# Fitting an antibody to a nonpolar surface with acidic neighbors

How does an antibody cover a mostly nonpolar surface when glutamates and exposed backbone lie alongside it? Burying hydrocarbon is favorable, but polar groups stripped of water need new partners. This site poses that problem on a pyrroline-5-carboxylate reductase family protein from Mycobacteriales, possibly a single domain of it.

Target sequence: MTRIAIIGGGKIGEALISGLLQAGHAIRDLVVAEQYQPRAEELIAEYSIRVSTIADAAEGADVIVVAVKPNDVESALTELAKVDLDGDLEQLIVS

Starting antibody Fv: VH: EVQLVESGGGLVQPGGSLKLSCAASGFSLRLFYVHWVRQASGKGLEWVGRIKNKAKNYATAYAASMRGRLTISRDDSKNTAFLQMNSLKSDDTAMYYCVISDNFIGFQWGQGTLVTVSS VL: DIVMTQSPLSLSVTPGEPASISCRSSQSVSEFLGLPLLEWYLQKPGQSPQPLIYLASIRASGVPDRFSGSGSGTDFTLKIIRVEAEDAGTYYCMQSNERSVTFGQGTRLEIK

Predicted complex (target, then binder):
Amino acid sequence: MTRIAIIGGGKIGEALISGLLQAGHAIRDLVVAEQYQPRAEELIAEYSIRVSTIADAAEGADVIVVAVKPNDVESALTELAKVDLDGDLEQLIVS
Amino acid sequence: EVQLVESGGGLVQPGGSLKLSCAASGFSLRLFYVHWVRQASGKGLEWVGRIKNKAKNYATAYAASMRGRLTISRDDSKNTAFLQMNSLKSDDTAMYYCVISDNFIGFQWGQGTLVTVSS
Amino acid sequence: DIVMTQSPLSLSVTPGEPASISCRSSQSVSEFLGLPLLEWYLQKPGQSPQPLIYLASIRASGVPDRFSGSGSGTDFTLKIIRVEAEDAGTYYCMQSNERSVTFGQGTRLEIK
């Protein structure tokens, strides 16, 4: 039972959510960090996924996937550095 | 905008050496793996090697066909990666692409730099 | 090293009709979180390759919905539901693991 935090709810983050569900991961084990509220609401409506801040999504995650544009990676990592991380940090950087 | 620009290509004689550069702009290279991929005219894509990031101790890997003649390096403070090629042969003539990835996905490609090995 | 074999090597398709390209690996492709480390690229004439699909099934940014990828283990497929003129070019599959990255031979797609 692997808890996965997905940092970034854009098109690539959503595709990763869908792909992980198809691979057999349970929706309750996924959380996405998305700052833009209208986008967060779309993801909740489509998937019933938990949406949170970067810090809250990362807290207690076993795996953290950074699914933001390359120019946003430093900002995302700055927010992640504020958290005592239990999980392995993985990077999925897409444009 | 995110860009990768290769440079250092050109004409070189057999047995010569050449150092290619890959400069990143619009993002920090330091978190990415850097690959080199080549393509001879009219041929398919051939991976040459890669260098990982600092978190993975800059670990390198090379295609078996190129082992011993290549060194991939990077200078994250200059946002640049390099491919040093030695003992060049005519069949090394190709377009050389710089490609970035993270641990498992997401190749973004440069526009390439042409290396011609000929007398 | 893992050998990636594409089929067919050349394909000519009428606009609006489907296309399907197969990629087979000599060994099971490595996985991340149960997703295959298998990618698809399109190289249009005179251009560098551009990403289409990663993790076997996830469309890259800007790739239209008519493209889809599937497969696991050793057998992978790229499908185009309705081919358009802009889809012409050479398609490559690619696997990566800790030792190396290997490409298929390429599949040239021509539009009639």

Every structure and binding effect here is computed, and none is measured. H: and L: mark the antibody's heavy and light chains, numbered sequentially along each; residues without a prefix belong to the target. Each variant is built on the working design, the best one so far, and compared with it.

## CDR-H3 and CDR-L1

Problem: H:N103, in CDR-H3, grazes E90 and Q91. What does H:N103D do to predicted affinity?

Solution: It reduces it and is dropped. The model cannot place the antibody reliably. Negative charge near E90 may be unfavorable in this setting, though that need not hold with different neighbors.

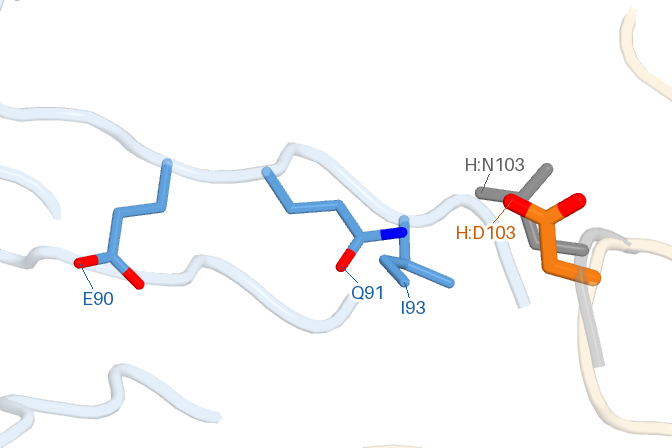
H:N103D near E90, Q91 and I93, with the old side chain gray, the new one orange and target residues blue. Only one of the repeated predictions is pictured each time, with dashes for its possible hydrogen bonds; some don't hold up in repeat predictions, and the text doesn't count them.

Problem: H:N103 aside, L:L35 in CDR-L1 rests against helix residues G19, L20 and A23. What would you expect L:L35I to do to binding?

Solution: Probably nothing, so leucine stays. Isoleucine keeps G19 and L20 but loses A23, suggesting that either nonpolar shape covers what matters.

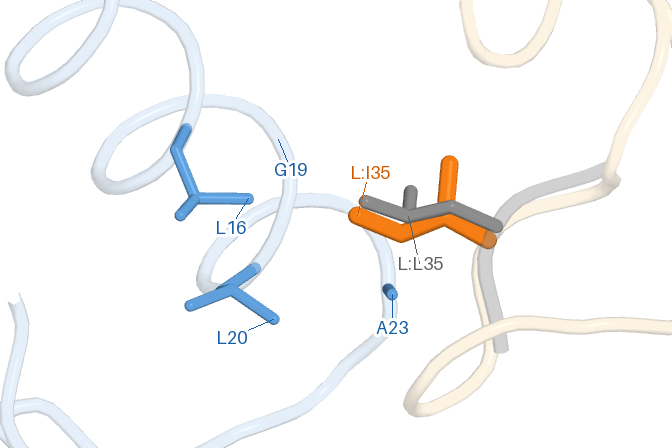
L:L35I beside L16, G19, L20 and A23.

## The heavy-chain loops and their light-chain neighbors

Problem: H:R30, in CDR-H1, forms a salt bridge with E74. Does H:R30I improve or worsen modelled binding?

Solution: It improves it and joins the working design. Isoleucine makes no lasting target contact, so contacts do not explain the gain. The bridge appears dispensable here, perhaps because pairing charges costs both their surrounding water.

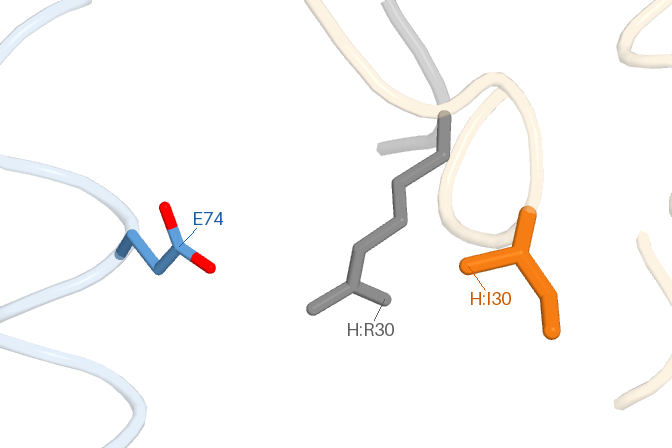
H:R30I near E74.

Problem: H:F104, in CDR-H3, lies against E90 and L92, while L:G34, in CDR-L1, brushes A23. Does H:F104L + L:G34N make a better binder?

Solution: No, it is predicted to be about the same, and neither mutation is kept. Leucine only skims E90, and asparagine lightly touches A23 and H25. The aromatic ring seems nonessential, although opposing effects could cancel.

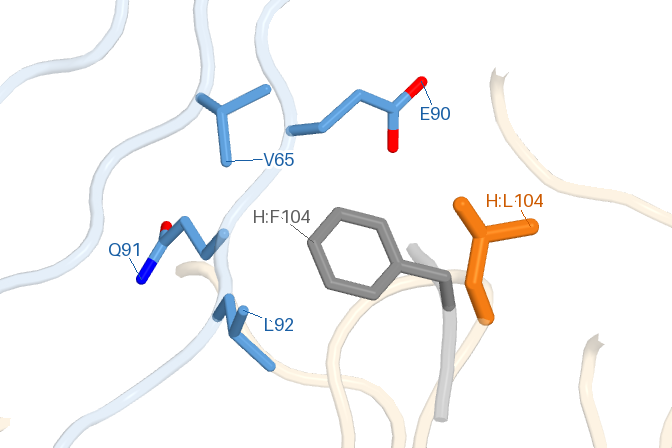
H:F104L among V65, E90, Q91 and L92.

Problem: H:D102, in CDR-H3, contacts Q91 and L92 and hydrogen-bonds to the backbone of L92 and I93. Is H:D102S at least as good as the working design?

Solution: Yes, it is predicted to surpass it and is carried forward. Serine hydrogen-bonds to the Q91 backbone, and framework residue L:Y54 gains contact with L92. A small, neutral hydroxyl may satisfy the backbone without the cost of burying a charge.

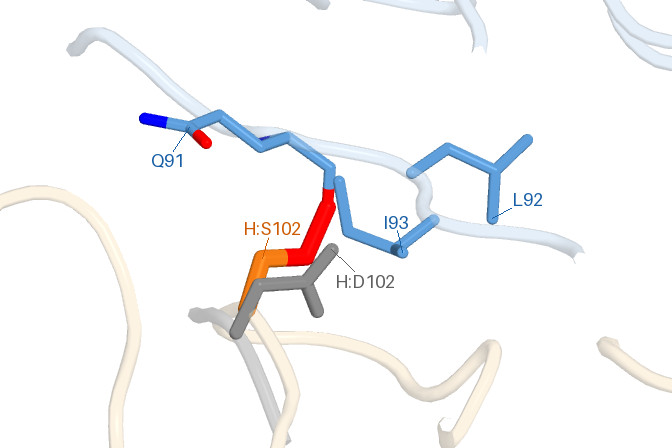
H:D102S beside Q91, L92 and I93.

Problem: H:S102 bonds to the Q91 backbone, and L:F32, in CDR-L1, sits against V63 and E90. If the working design acquires H:S102R + L:F32I, which way does binding move?

Solution: Most likely far downward, and both are discarded. No dependable complex emerges. Arginine may crowd the backbone, or isoleucine may cover less than the ring does; the pair cannot separate these explanations.

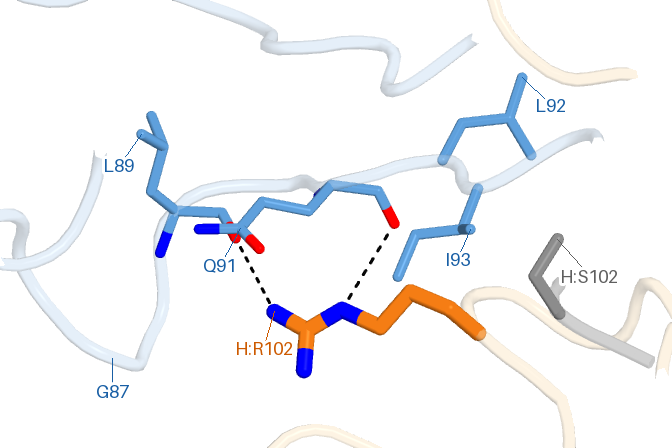
H:S102R near G87, L89, Q91, L92 and I93.

## Around CDR-L2 and CDR-H1

Problem: L:I58, in CDR-L2, leans on helix residues A15 and L16. What does L:I58L do to computed affinity?

Solution: It reduces it, so isoleucine stays. Leucine touches the same residues, but L:Y54 loses L92 while H:I105 gains it. The cost may come from rearranged neighbors rather than from leucine's own fit.

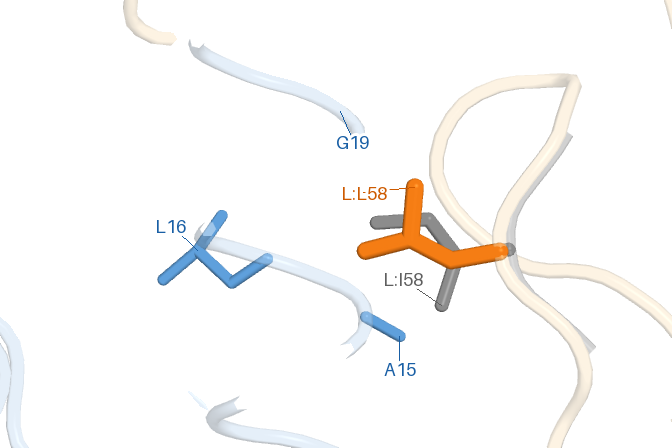
L:I58L against A15, L16 and G19.

Problem: H:L31, in CDR-H1, now just reaches L77, and L:Y54 rests on L92. What would you expect from H:L31F + L:Y54H?

Solution: Probably stronger binding, and both enter the working design. The antibody shifts on the target. Phenylalanine spreads across V73, E74 and L77, and its backbone hydrogen-bonds to Q91; histidine has no persistent contact. Fuller coverage of the helix is a plausible reason, but this variant isolates neither mutation.

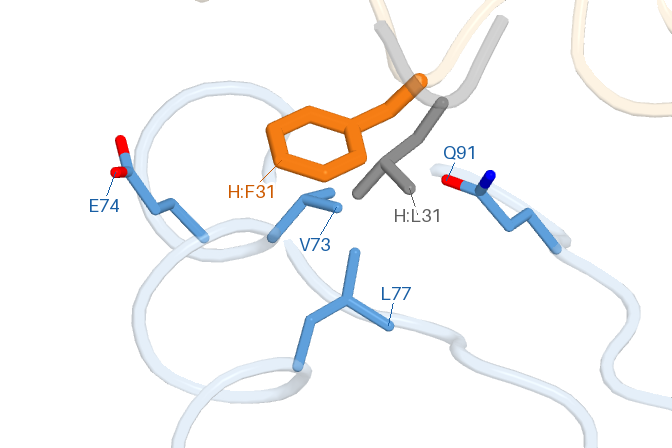
H:L31F with V73, E74, L77 and Q91.

Problem: H:F27, in CDR-H1, covers P70, and H:S102 contacts Q91 and I93, bonding to the Q91 backbone. L:L35 meets G19 and L20, and L:I58 meets A15 and L16. Does H:F27W + H:S102N + L:L35G + L:I58L improve or worsen predicted binding?

Solution: It worsens it greatly, and all are dropped. The binding position becomes uncertain. Glycine removes a nonpolar side chain, while tryptophan and asparagine demand more room; any of these could contribute.

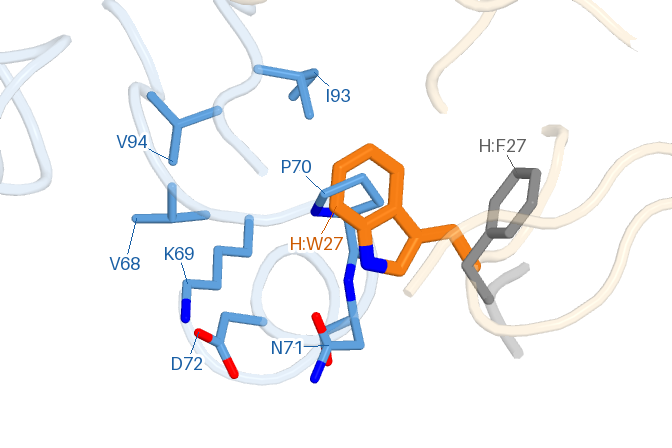
H:F27W near K69, P70, N71 and I93, with the variant laid onto the earlier design's pose.

Problem: L:R59, in CDR-L2, makes only glancing contact with I12. Does L:R59Y make a better binder?

Solution: No, a far worse one in the prediction, so arginine stays. Tyrosine brushes I12 and A15, which does not explain such a loss. Arginine's charge or its support of the loop may matter.

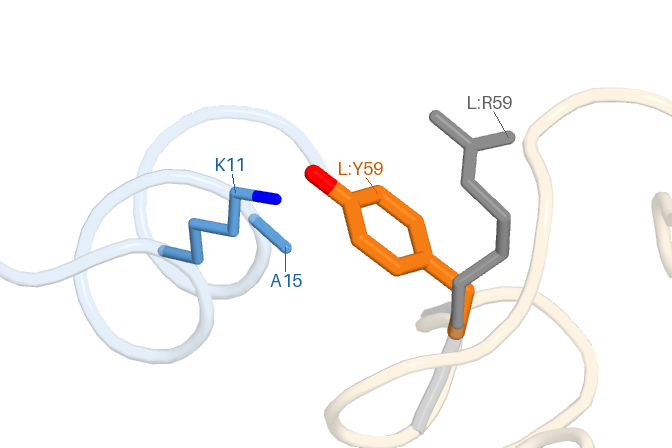
L:R59Y near K11 and A15.

## Across both chains

Problem: H:F32, in CDR-H1, grazes P70, V73 and Q91. H:S102 retains its Q91 and I93 contacts, H:N103 now hydrogen-bonds to E90, and L:N97, in CDR-L3, has no regular partner. Does H:F32L + H:S102D + H:N103D + L:N97D at least match the working design?

Solution: No, it is predicted to fall far short and is set aside. The model finds no convincing arrangement. Three added carboxylates may suit an acidic site poorly, though the lost ring could also count.

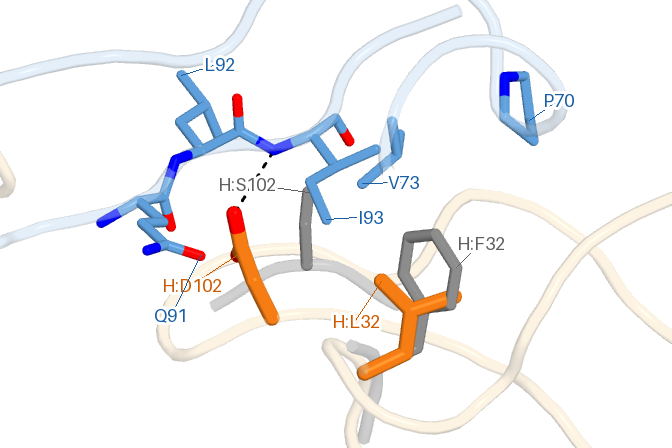
H:S102D and H:F32L with P70, V73, Q91, L92 and I93.

Problem: H:I30 and H:F104 currently make no sustained target contact, H:N103 bonds to E90, and L:I58 lies on A15 and L16. With H:I30R + H:N103D + H:F104L + L:I58L, which way would binding move?

Solution: Upward, most likely, and all four are carried forward. Arginine restores the E74 salt bridge, H:L104 nestles against Q91 and L92, H:D103 skims E90 and Q91, and L:L58 keeps A15 and L16.

Yet H:N103D and L:I58L each lose when tried alone, and removing H:R30 helps earlier on. The shifted pose or the combination may change what these positions prefer, and no single mutation can take the credit.

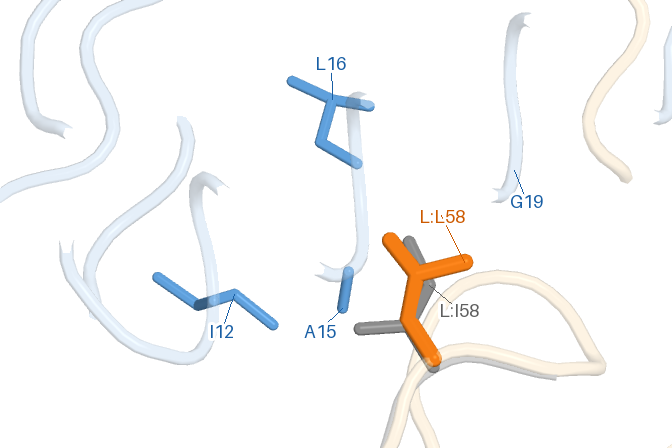
L:I58L beside I12, A15, L16 and G19.

Problem: H:F31 covers V73, E74 and L77, and H:S102 lightly touches L92 and I93. H:L104 meets Q91 and L92, and L:L58 meets A15 and L16. What does H:F31Y + H:S102D + H:L104I + L:L58I do to predicted affinity?

Solution: It reduces it sharply, and none is kept. The complex cannot be modelled with confidence. Aspartate at H:102 is a suspect, given the earlier gain from replacing it, but tyrosine's hydroxyl or the altered branching could also interfere.

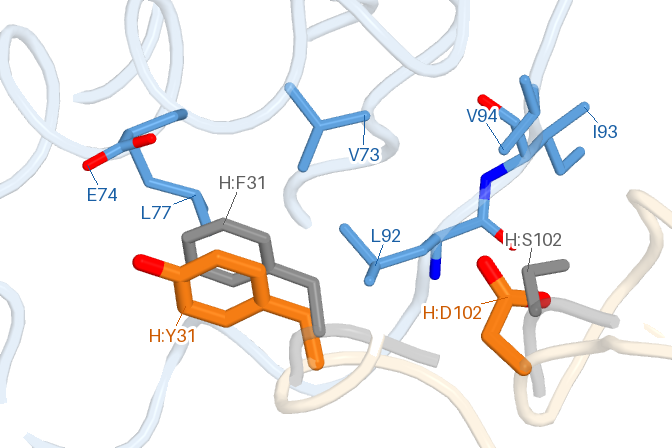
H:F31Y and H:S102D near V73, E74, L77, L92 and I93, with the variant laid onto the earlier design's pose.

Problem: L:H54 now sits in faint contact with I12. What would you expect L:H54Y to do to binding?

Solution: Probably weaken it, so histidine stays. Tyrosine only brushes I12 and A15, leaving the cause unclear. This reversal does suggest that histidine is useful in its own right in the current pose.

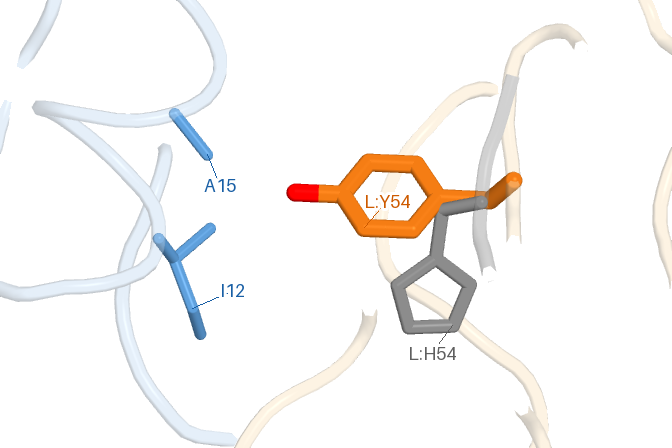
L:H54Y near I12 and A15.

Problem: H:S28, in CDR-H1, just touches E74. Does H:S28T improve or worsen modelled binding?

Solution: Neither; it looks neutral, and serine stays. Threonine makes the same light contact, so its extra methyl group apparently finds little to cover.

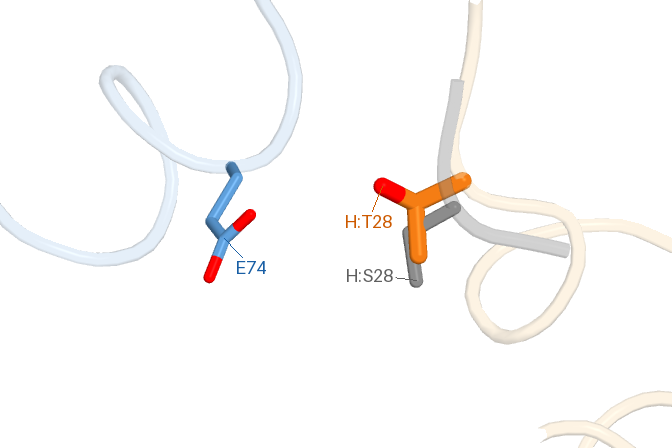
H:S28T near E74.

## The whole interface

The best design carries H:L31F + H:D102S + H:N103D + H:F104L + L:Y54H + L:I58L, with H:R30 restored. It is predicted to bind far better than the start, through a confidently modelled interface.

Final antibody Fv: VH: EVQLVESGGGLVQPGGSLKLSCAASGFSLRFFYVHWVRQASGKGLEWVGRIKNKAKNYATAYAASMRGRLTISRDDSKNTAFLQMNSLKSDDTAMYYCVISSDLIGFQWGQGTLVTVSS VL: DIVMTQSPLSLSVTPGEPASISCRSSQSVSEFLGLPLLEWYLQKPGQSPQPLIHLASLRASGVPDRFSGSGSGTDFTLKIIRVEAEDAGTYYCMQSNERSVTFGQGTRLEIK

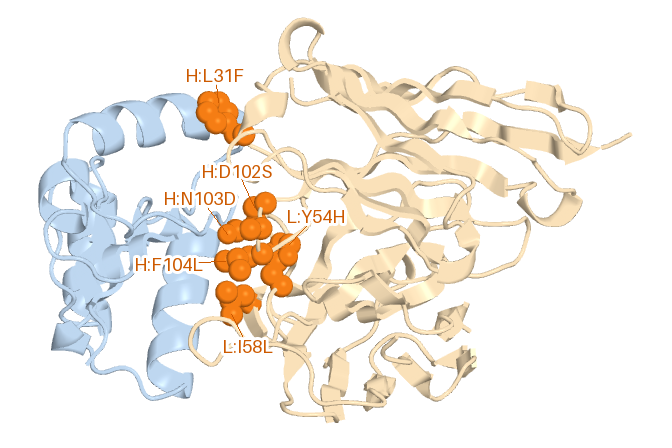
The final complex, with the target pale blue, the antibody pale orange and side chains differing from the start as orange spheres.

The predictions favor broad nonpolar coverage. On the heavy chain, H:F27, H:F32, H:F107 and H:V2 gather around P70, H:F31 spans V73, E74 and L77, and H:L104 meets Q91 and L92. On the light chain, L:F32 covers V63 and V65, while L:L33 reaches I4, L20, H25 and V63 and bonds to H25 through backbone. Leucine or isoleucine at L:35 covers G19 and L20, and an aliphatic side chain at L:58 covers A15 and L16.

Among polar positions, the models favor small, neutral serine at H:102, histidine at L:54 and arginine at L:59. The merits of the H:R30 salt bridge to E74, aspartate at H:103 and leucine over isoleucine at L:58 appear to depend on the surrounding design.

They argue against tyrosine at L:54 or L:59 in the later pose, and against aspartate at H:102. Larger residues at H:102, glycine at L:35 and losing the ring at H:32 or L:32 also warrant caution, though these appear only in losing combinations.